User: The target is an Hpt domain from Faecalibacterium: MNGDYNNVLSRFYDEAMIKRLLGRFIGDTSFRALEQAMAEGDVQAAFNAAHTLRGVCQSLSFTQLCGTLDPITEALRGGNIAAAAADMDKAKREYDVTLSAIRACMEN

The starting binder is a nanobody: QVQLVESGGGLVQAGGSLRLSCAASGFTVSSNLMYWYRQAPGKEREWVAAIWRDGNRIEYADSVKGRFTISRDNAKNTVYLQMNSLKPEDTAVYYCYVIRGGLYWGQGTQVTVSA

A model of the two together, with the target as the first chain:
Amino acid sequence: MNGDYNNVLSRFYDEAMIKRLLGRFIGDTSFRALEQAMAEGDVQAAFNAAHTLRGVCQSLSFTQLCGTLDPITEALRGGNIAAAAADMDKAKREYDVTLSAIRACMEN
Amino acid sequence: QVQLVESGGGLVQAGGSLRLSCAASGFTVSSNLMYWYRQAPGKEREWVAAIWRDGNRIEYADSVKGRFTISRDNAKNTVYLQMNSLKPEDTAVYYCYVIRGGLYWGQGTQVTVSA
Repeated sequence: MNGDYNNVLSRFYDEAMIKRLLGRFIGDTSFRALEQAMAEGDVQAAFNAAHTLRGVCQSLSFTQLCGTLDPITEALRGGNIAAAAADMDKAKREYDVTLSAIRACMEN
Repeated sequence: QVQLVESGGGLVQAGGSLRLSCAASGFTVSSNLMYWYRQAPGKEREWVAAIWRDGNRIEYADSVKGRFTISRDNAKNTVYLQMNSLKPEDTAVYYCYVIRGGLYWGQGTQVTVSA
């Protein structure tokens, strides 16, 4: 009973919390900020944006995008914008796929 | 409409030289961090060189330092990669790359260095 009761409550809170976090992901501007900072060559701003986006992805268990953002974030932490830039195509594709999936989920 | 078009690749013997060009349109090359990358068959894309907006900050991968020189001509809106003392391991497709409101690669130019 106590285990089943806790599972039911976790399921309800997980759904509401998940939708709230997905809404925050759609409203998050960190990917755009990352692109802009990289265009300008501003390594610190790029790191800050990548770090924020990775944190959101970790909270939502977007494992593929997290896996791509990890090396980008660490390259930027070390000041290596060129290494980060090489992986941005993959990150953009995974970000766009994630957004499409979230929008489909929230419309239901 | 950002576009990047590379040219200047070809077949060259080891020790030889080539100069690659990256003609840009849809933006001014002096307004962006610009990159050269390369990709050998079966390998991941590898960074080669970068030139910052002010043109005074330039960086190279360790494997090409002292042999390759990145430069640009703002009047022609073109970035260059001068490659000297070429080695067979420099054989790759060379790409110009820019991040500007999107991610843009050129189509690439093949460089083949024979022993």

Where do they meet?

Expert: On a mostly helical patch, around target residues 31–41 and 81–92, where alanines, methionines and an isoleucine lie among charged side chains. All three binder CDR loops and some framework residues touch it. Numbering is sequential along each chain, not an antibody scheme. All structures and outcomes here are computed, not measured.

User: In the binder, tyrosine in place of Arg53 and methionine in place of Ile99: good idea or bad?

Expert: Bad; predicted binding drops sharply. In CDR2, Arg53 rests against target Glu40, while CDR3's Ile99 nestles among target Glu35, Met38, Ala85 and Met88. The variant cannot be placed reliably, so its contacts are unknown.

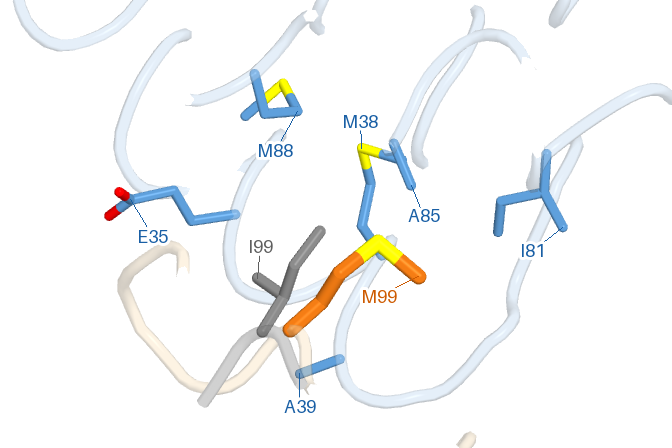
Methionine (orange) in place of Ile99 (gray), overlaid on the baseline pose, with target Met38, Ala85 and Met88 (blue). Only one of the repeated predictions is pictured each time, with dashes for its possible hydrogen bonds; the discussion ignores those that don't recur across predictions.

User: Should glutamate in place of Asn32 with tyrosine in place of Arg100 be avoided?

Expert: Yes, modelled binding falls steeply, with no dependable pose. CDR1's Asn32 hydrogen-bonds to the backbone of target Ala39, which CDR3's Arg100 grazes. Glutamate may be unwelcome near the target's acidic residues.

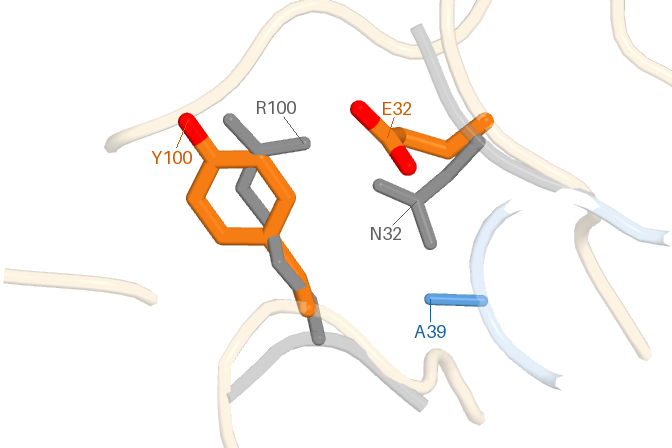
Glutamate and tyrosine in place of Asn32 and Arg100, with target Ala39.

User: Does histidine in place of Trp52 with threonine in place of Ile99 weaken or strengthen binding?

Expert: It greatly weakens predicted binding, leaving placement uncertain. CDR2's Trp52 lies against target Ile81. Both replacements are smaller and more polar, so lost hydrophobic contact is plausible.

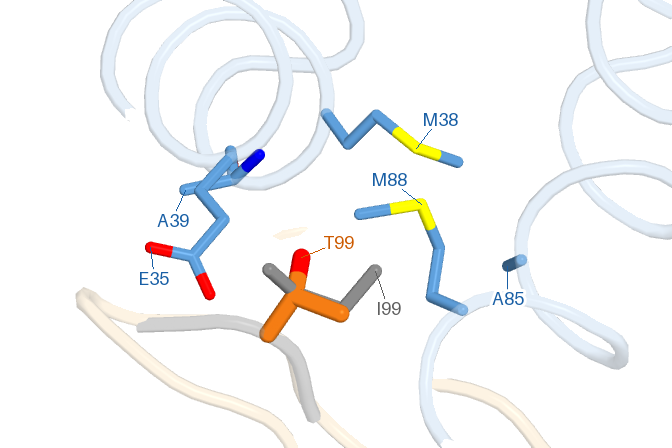
Threonine in place of Ile99, overlaid on the baseline pose, with target Met38 and Met88.

User: Does valine in place of Asn32 with phenylalanine in place of Leu103 tighten or loosen the modelled complex?

Expert: It tightens the modelled complex, and this variant becomes the baseline. Val32 gives up the hydrogen bond and only brushes target Ala39, which binder Ile99 now contacts. CDR3's Phe103 keeps leucine's contacts with target Met88, Asp89 and Lys92 and adds Glu35. Broader packing may help, though neither mutation is tested alone.

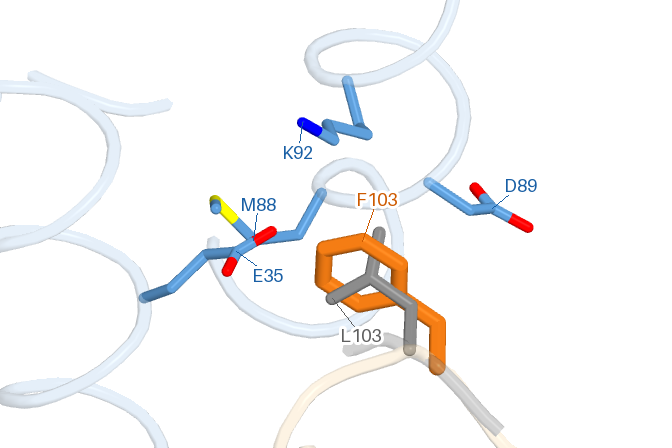
Phenylalanine in place of Leu103, with target Glu35, Met88, Asp89 and Lys92.

User: What follows from tyrosine in place of Trp52 and threonine in place of Arg57?

Expert: Little; predicted binding holds about steady, and the baseline stays. Tyr52 still touches target Gly41 but loses tryptophan's hydrogen bond to that backbone and its contact with Ile81. Also in CDR2, Thr57 drops arginine's faint contacts with target Val43 and Gly79. These losses don't explain the even result.

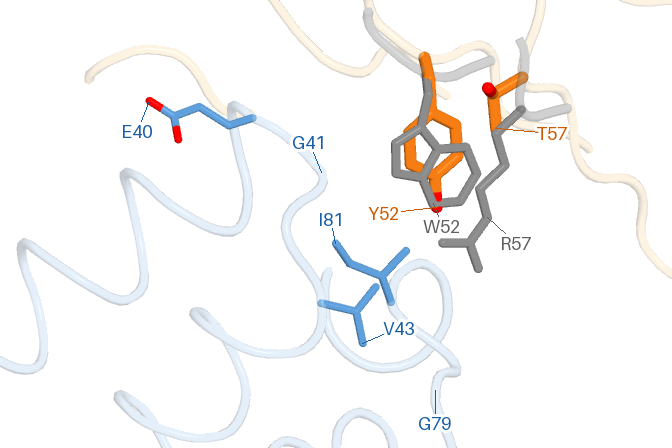
Tyrosine and threonine in place of Trp52 and Arg57, with target Gly41, Val43, Gly79 and Ile81.

User: Phenylalanine in place of Ser31 and lysine in place of Ile99: good idea or bad?

Expert: Bad; predicted binding plunges, and no credible pose emerges. CDR1's Ser31 has no lasting target contact, while lysine would probably bury a charge beside the target's methionines.

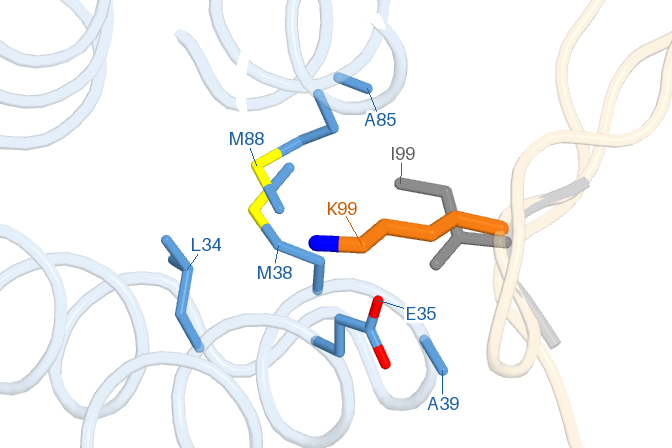
Lysine in place of Ile99, overlaid on the baseline pose, with target Met38 and Met88.

User: Should leucine in place of Val32 with valine in place of Ile99 be avoided?

Expert: Yes, expected binding is far weaker, and the pose is unresolved. Valine may underfill isoleucine's space, or leucine may crowd target Ala39.

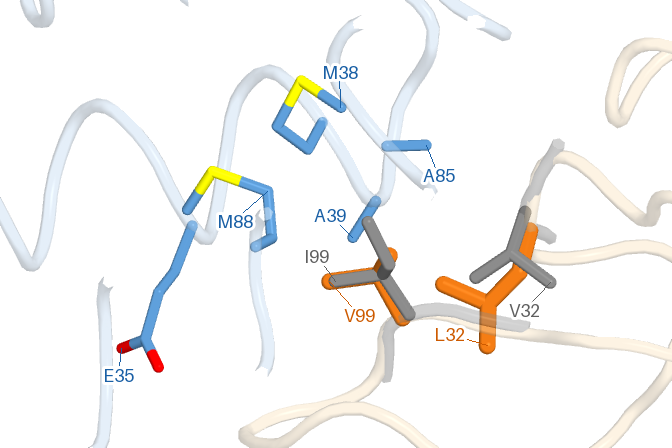
Valine and leucine in place of Ile99 and Val32, with target Met38, Ala39 and Met88.

User: Does phenylalanine in place of Arg53 with leucine in place of Ile99 weaken or strengthen binding?

Expert: It severely weakens computed binding, with no trustworthy placement. Phenylalanine removes a positive charge beside target Glu40, and leucine branches differently from isoleucine despite matching its size. Either could matter.

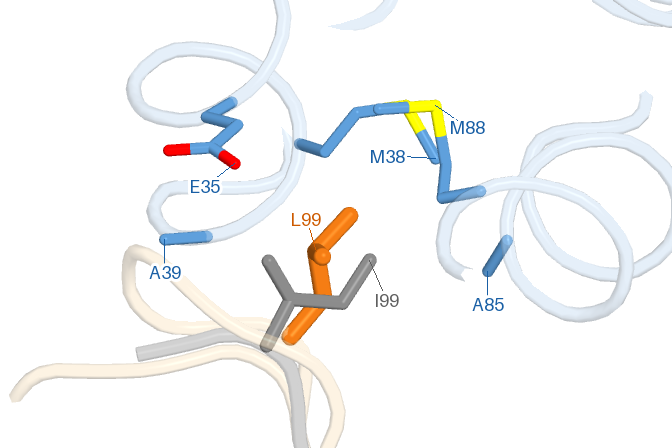
Leucine in place of Ile99, overlaid on the baseline pose, with target Met38 and Met88.

User: Does valine in place of Tyr35 with phenylalanine in place of Ile99 tighten or loosen the complex?

Expert: It loosens the modelled complex greatly, leaving no clear arrangement. CDR1's Tyr35 covers target Ala82 and Ala85. Valine may fall short of them, while phenylalanine may overfill isoleucine's niche.

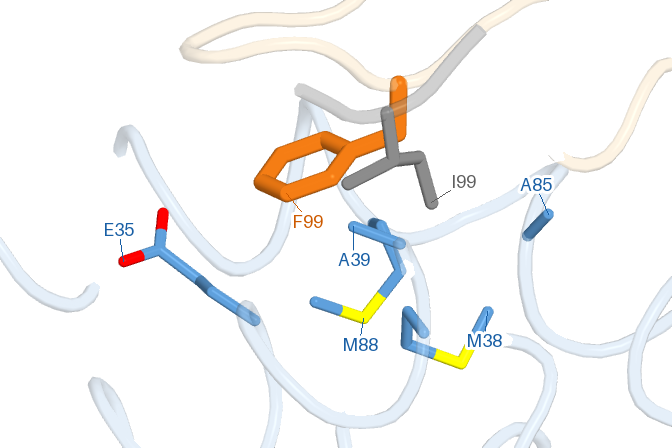
Phenylalanine in place of Ile99, with target Met38, Ala85 and Met88.

User: What is the consequence of methionine in place of Leu33 and leucine in place of Ile58?

Expert: Predicted binding becomes stronger, and both join the baseline. Like leucine before it, CDR1's Met33 makes a backbone-to-backbone hydrogen bond with target Ala39 and touches Gly41 and Ile81. CDR2's position 58 has no persistent contact either way. Flexible methionine might fit better, but the unchanged contacts don't explain the gain.

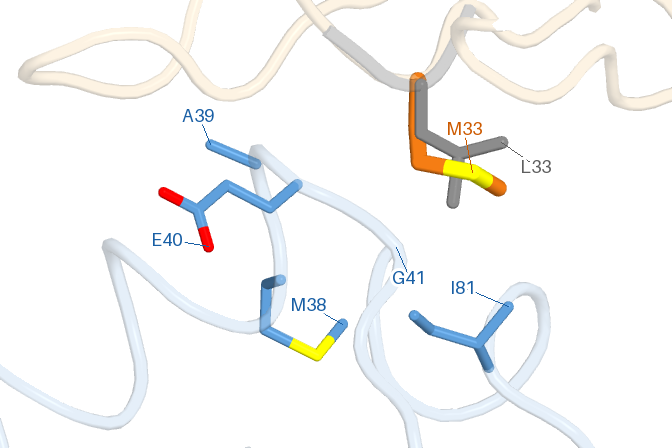
Methionine in place of Leu33, with target Ala39, Gly41 and Ile81.

User: Arginine in place of Gly101 and methionine in place of Phe103: good idea or bad?

Expert: Good; predicted affinity rises, and both carry forward. Met103 keeps target Met88, Asp89 and Lys92 but releases Glu35. Binder Ile99 trades target Ala39 for Glu35, and binder Trp52 stops packing against target Gly41. In CDR3, where glycine made no steady contact, Arg101 approaches target Arg32. Like charges should repel, so the improvement has no evident explanation.

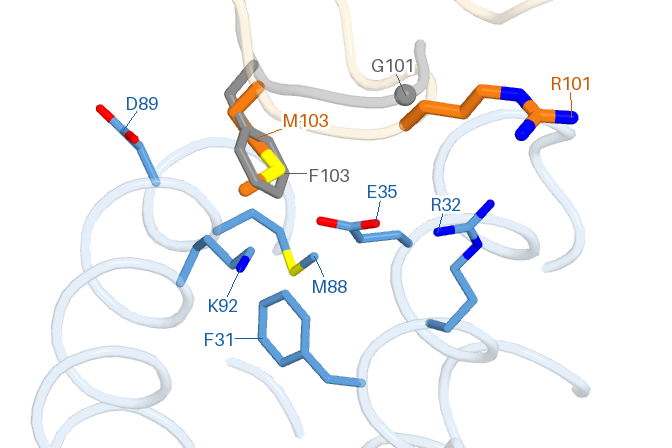
Methionine and arginine in place of Phe103 and Gly101, with target Arg32, Met88, Asp89 and Lys92.

User: Should glutamate in place of Tyr35 with proline in place of Ile99 be avoided?

Expert: Yes, modelled binding drops heavily, without a convincing pose. Glutamate would set a charge against target Ala82 and Ala85, and proline may distort CDR3.

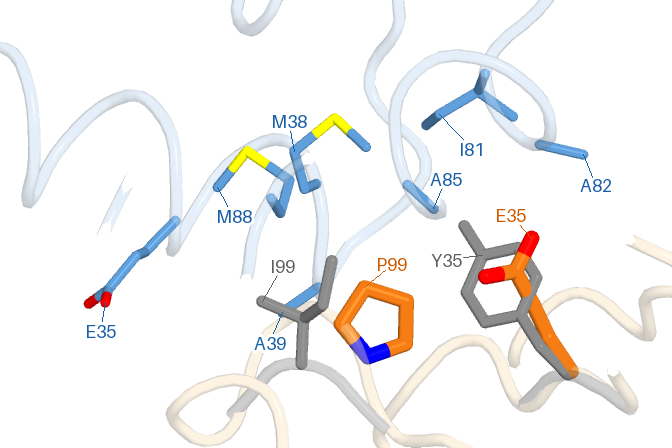
Proline and glutamate in place of Ile99 and Tyr35, overlaid on the baseline pose, with target Met38, Ala82 and Ala85.

User: Does tyrosine in place of Ile99 with aspartate in place of Met103 weaken or strengthen binding?

Expert: It weakens predicted binding drastically, and the new contacts are uncertain. Both original side chains touch target Met88. Tyrosine may be too bulky, and aspartate may repel target Asp89.

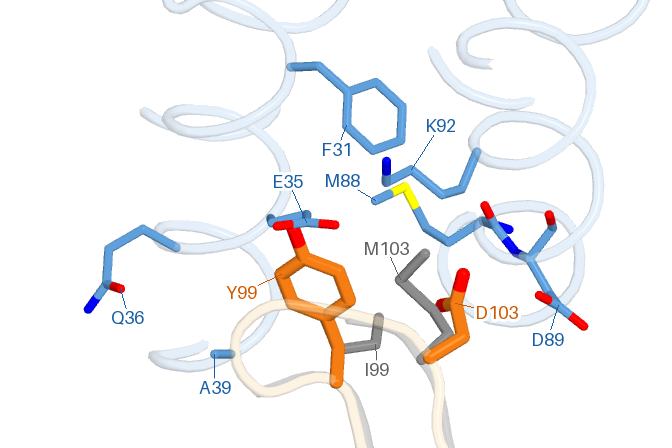
Tyrosine and aspartate in place of Ile99 and Met103, overlaid on the baseline pose, with target Met88, Asp89 and Lys92.

User: Does alanine in place of Met33 with serine in place of Gly102 tighten or loosen the complex?

Expert: The computed complex is far looser, with no reliable geometry. Alanine probably cannot reach target Gly41 and Ile81 as methionine does. CDR3's Gly102 skims target Glu35, and serine might restrict that loop.

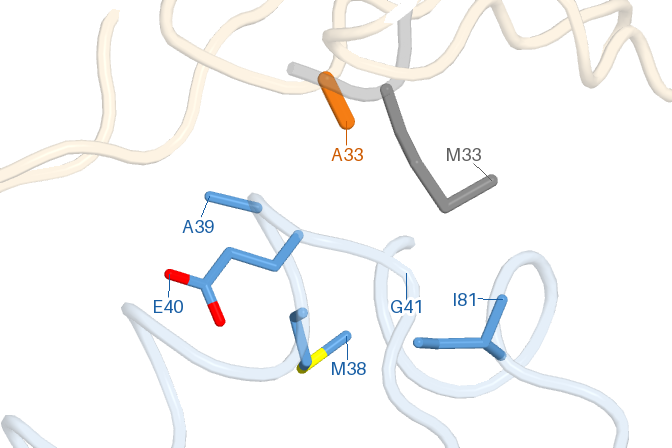
Alanine in place of Met33, with target Ala39, Gly41 and Ile81.

User: What comes of phenylalanine in place of Tyr97 and tyrosine in place of Ile99?

Expert: Expected binding becomes much weaker, with placement in doubt. CDR3's Tyr97 leans on target Ala85 and hydrogen-bonds to its backbone. Phenylalanine lacks the necessary hydroxyl, and Tyr99 may again crowd the site.

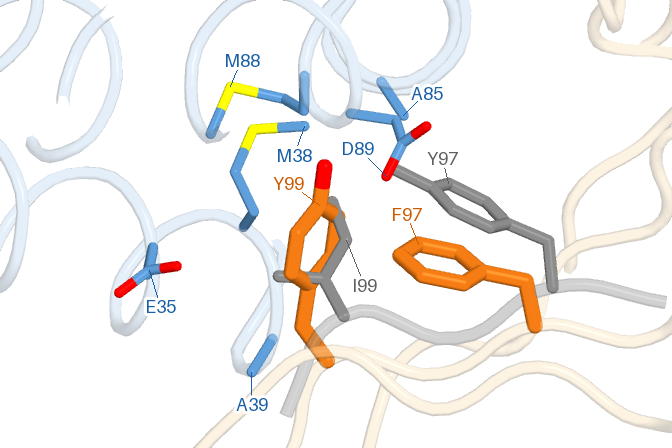
Tyrosine and phenylalanine in place of Ile99 and Tyr97, with target Met38, Ala85 and Met88.

User: Tyrosine in place of Arg57 and leucine in place of Arg100: good idea or bad?

Expert: Bad; predicted binding falls a long way. Position 57 has no stable contact before or after, and position 100 shifts its light touch from target Ala39 to Glu35. Binder Trp52 regains target Gly41, and the backbone of binder Gly102 gains a hydrogen bond to target Glu35. These contacts don't account for the decline.

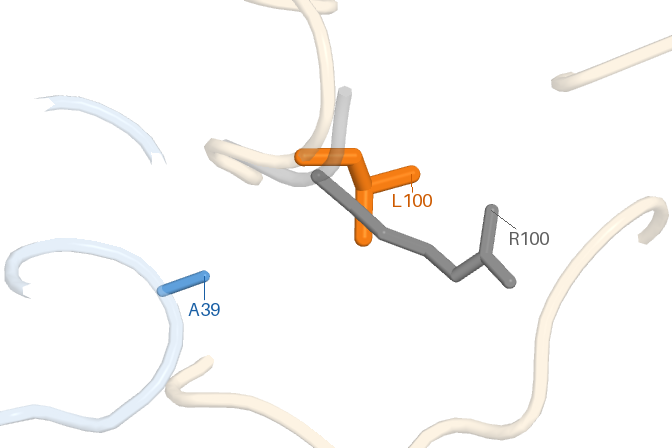
Leucine in place of Arg100, with target Ala39.

User: Which design is best overall?

Expert: The one carrying Val32, Met33, Leu58, Arg101 and Met103: QVQLVESGGGLVQAGGSLRLSCAASGFTVSSVMMYWYRQAPGKEREWVAAIWRDGNRLEYADSVKGRFTISRDNAKNTVYLQMNSLKPEDTAVYYCYVIRRGMYWGQGTQVTVSA

It is predicted to bind far better than the start, with moderate confidence in its interface.

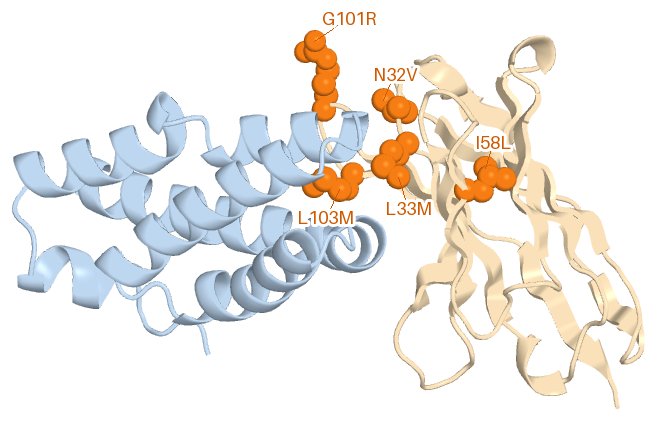
The final complex, with the target pale blue, the binder pale orange and side chains that differ from the start as orange spheres.

User: What does this target want from a binder?

Expert: The predictions favor closely fitted hydrophobic side chains: Ile99 against target Met38, Ala85 and Met88, Met33 against target Gly41 and Ile81, Val32 against target Ala39, and Met103 along target Met88, Asp89 and Lys92.

They also favor keeping the binder's aromatics. Tyr35, Trp47 and Trp52 together cover target Ile81, Ala82 and Ala85, though tyrosine appears tolerable at 52. Tyr37 hydrogen-bonds to the target backbone at Ala82 and Ala86, as Tyr97 does at Ala85. Further hydrogen bonds link Trp105 to target Asp89 and Arg53 to the backbone of target Glu40.

They disfavor shrinking binder positions 33 or 35, adding acidic residues at the interface, replacing Arg53 or Arg100 and, most consistently, replacing Ile99, even with leucine or valine. Because every mutation comes paired with another, each single-position preference remains an inference.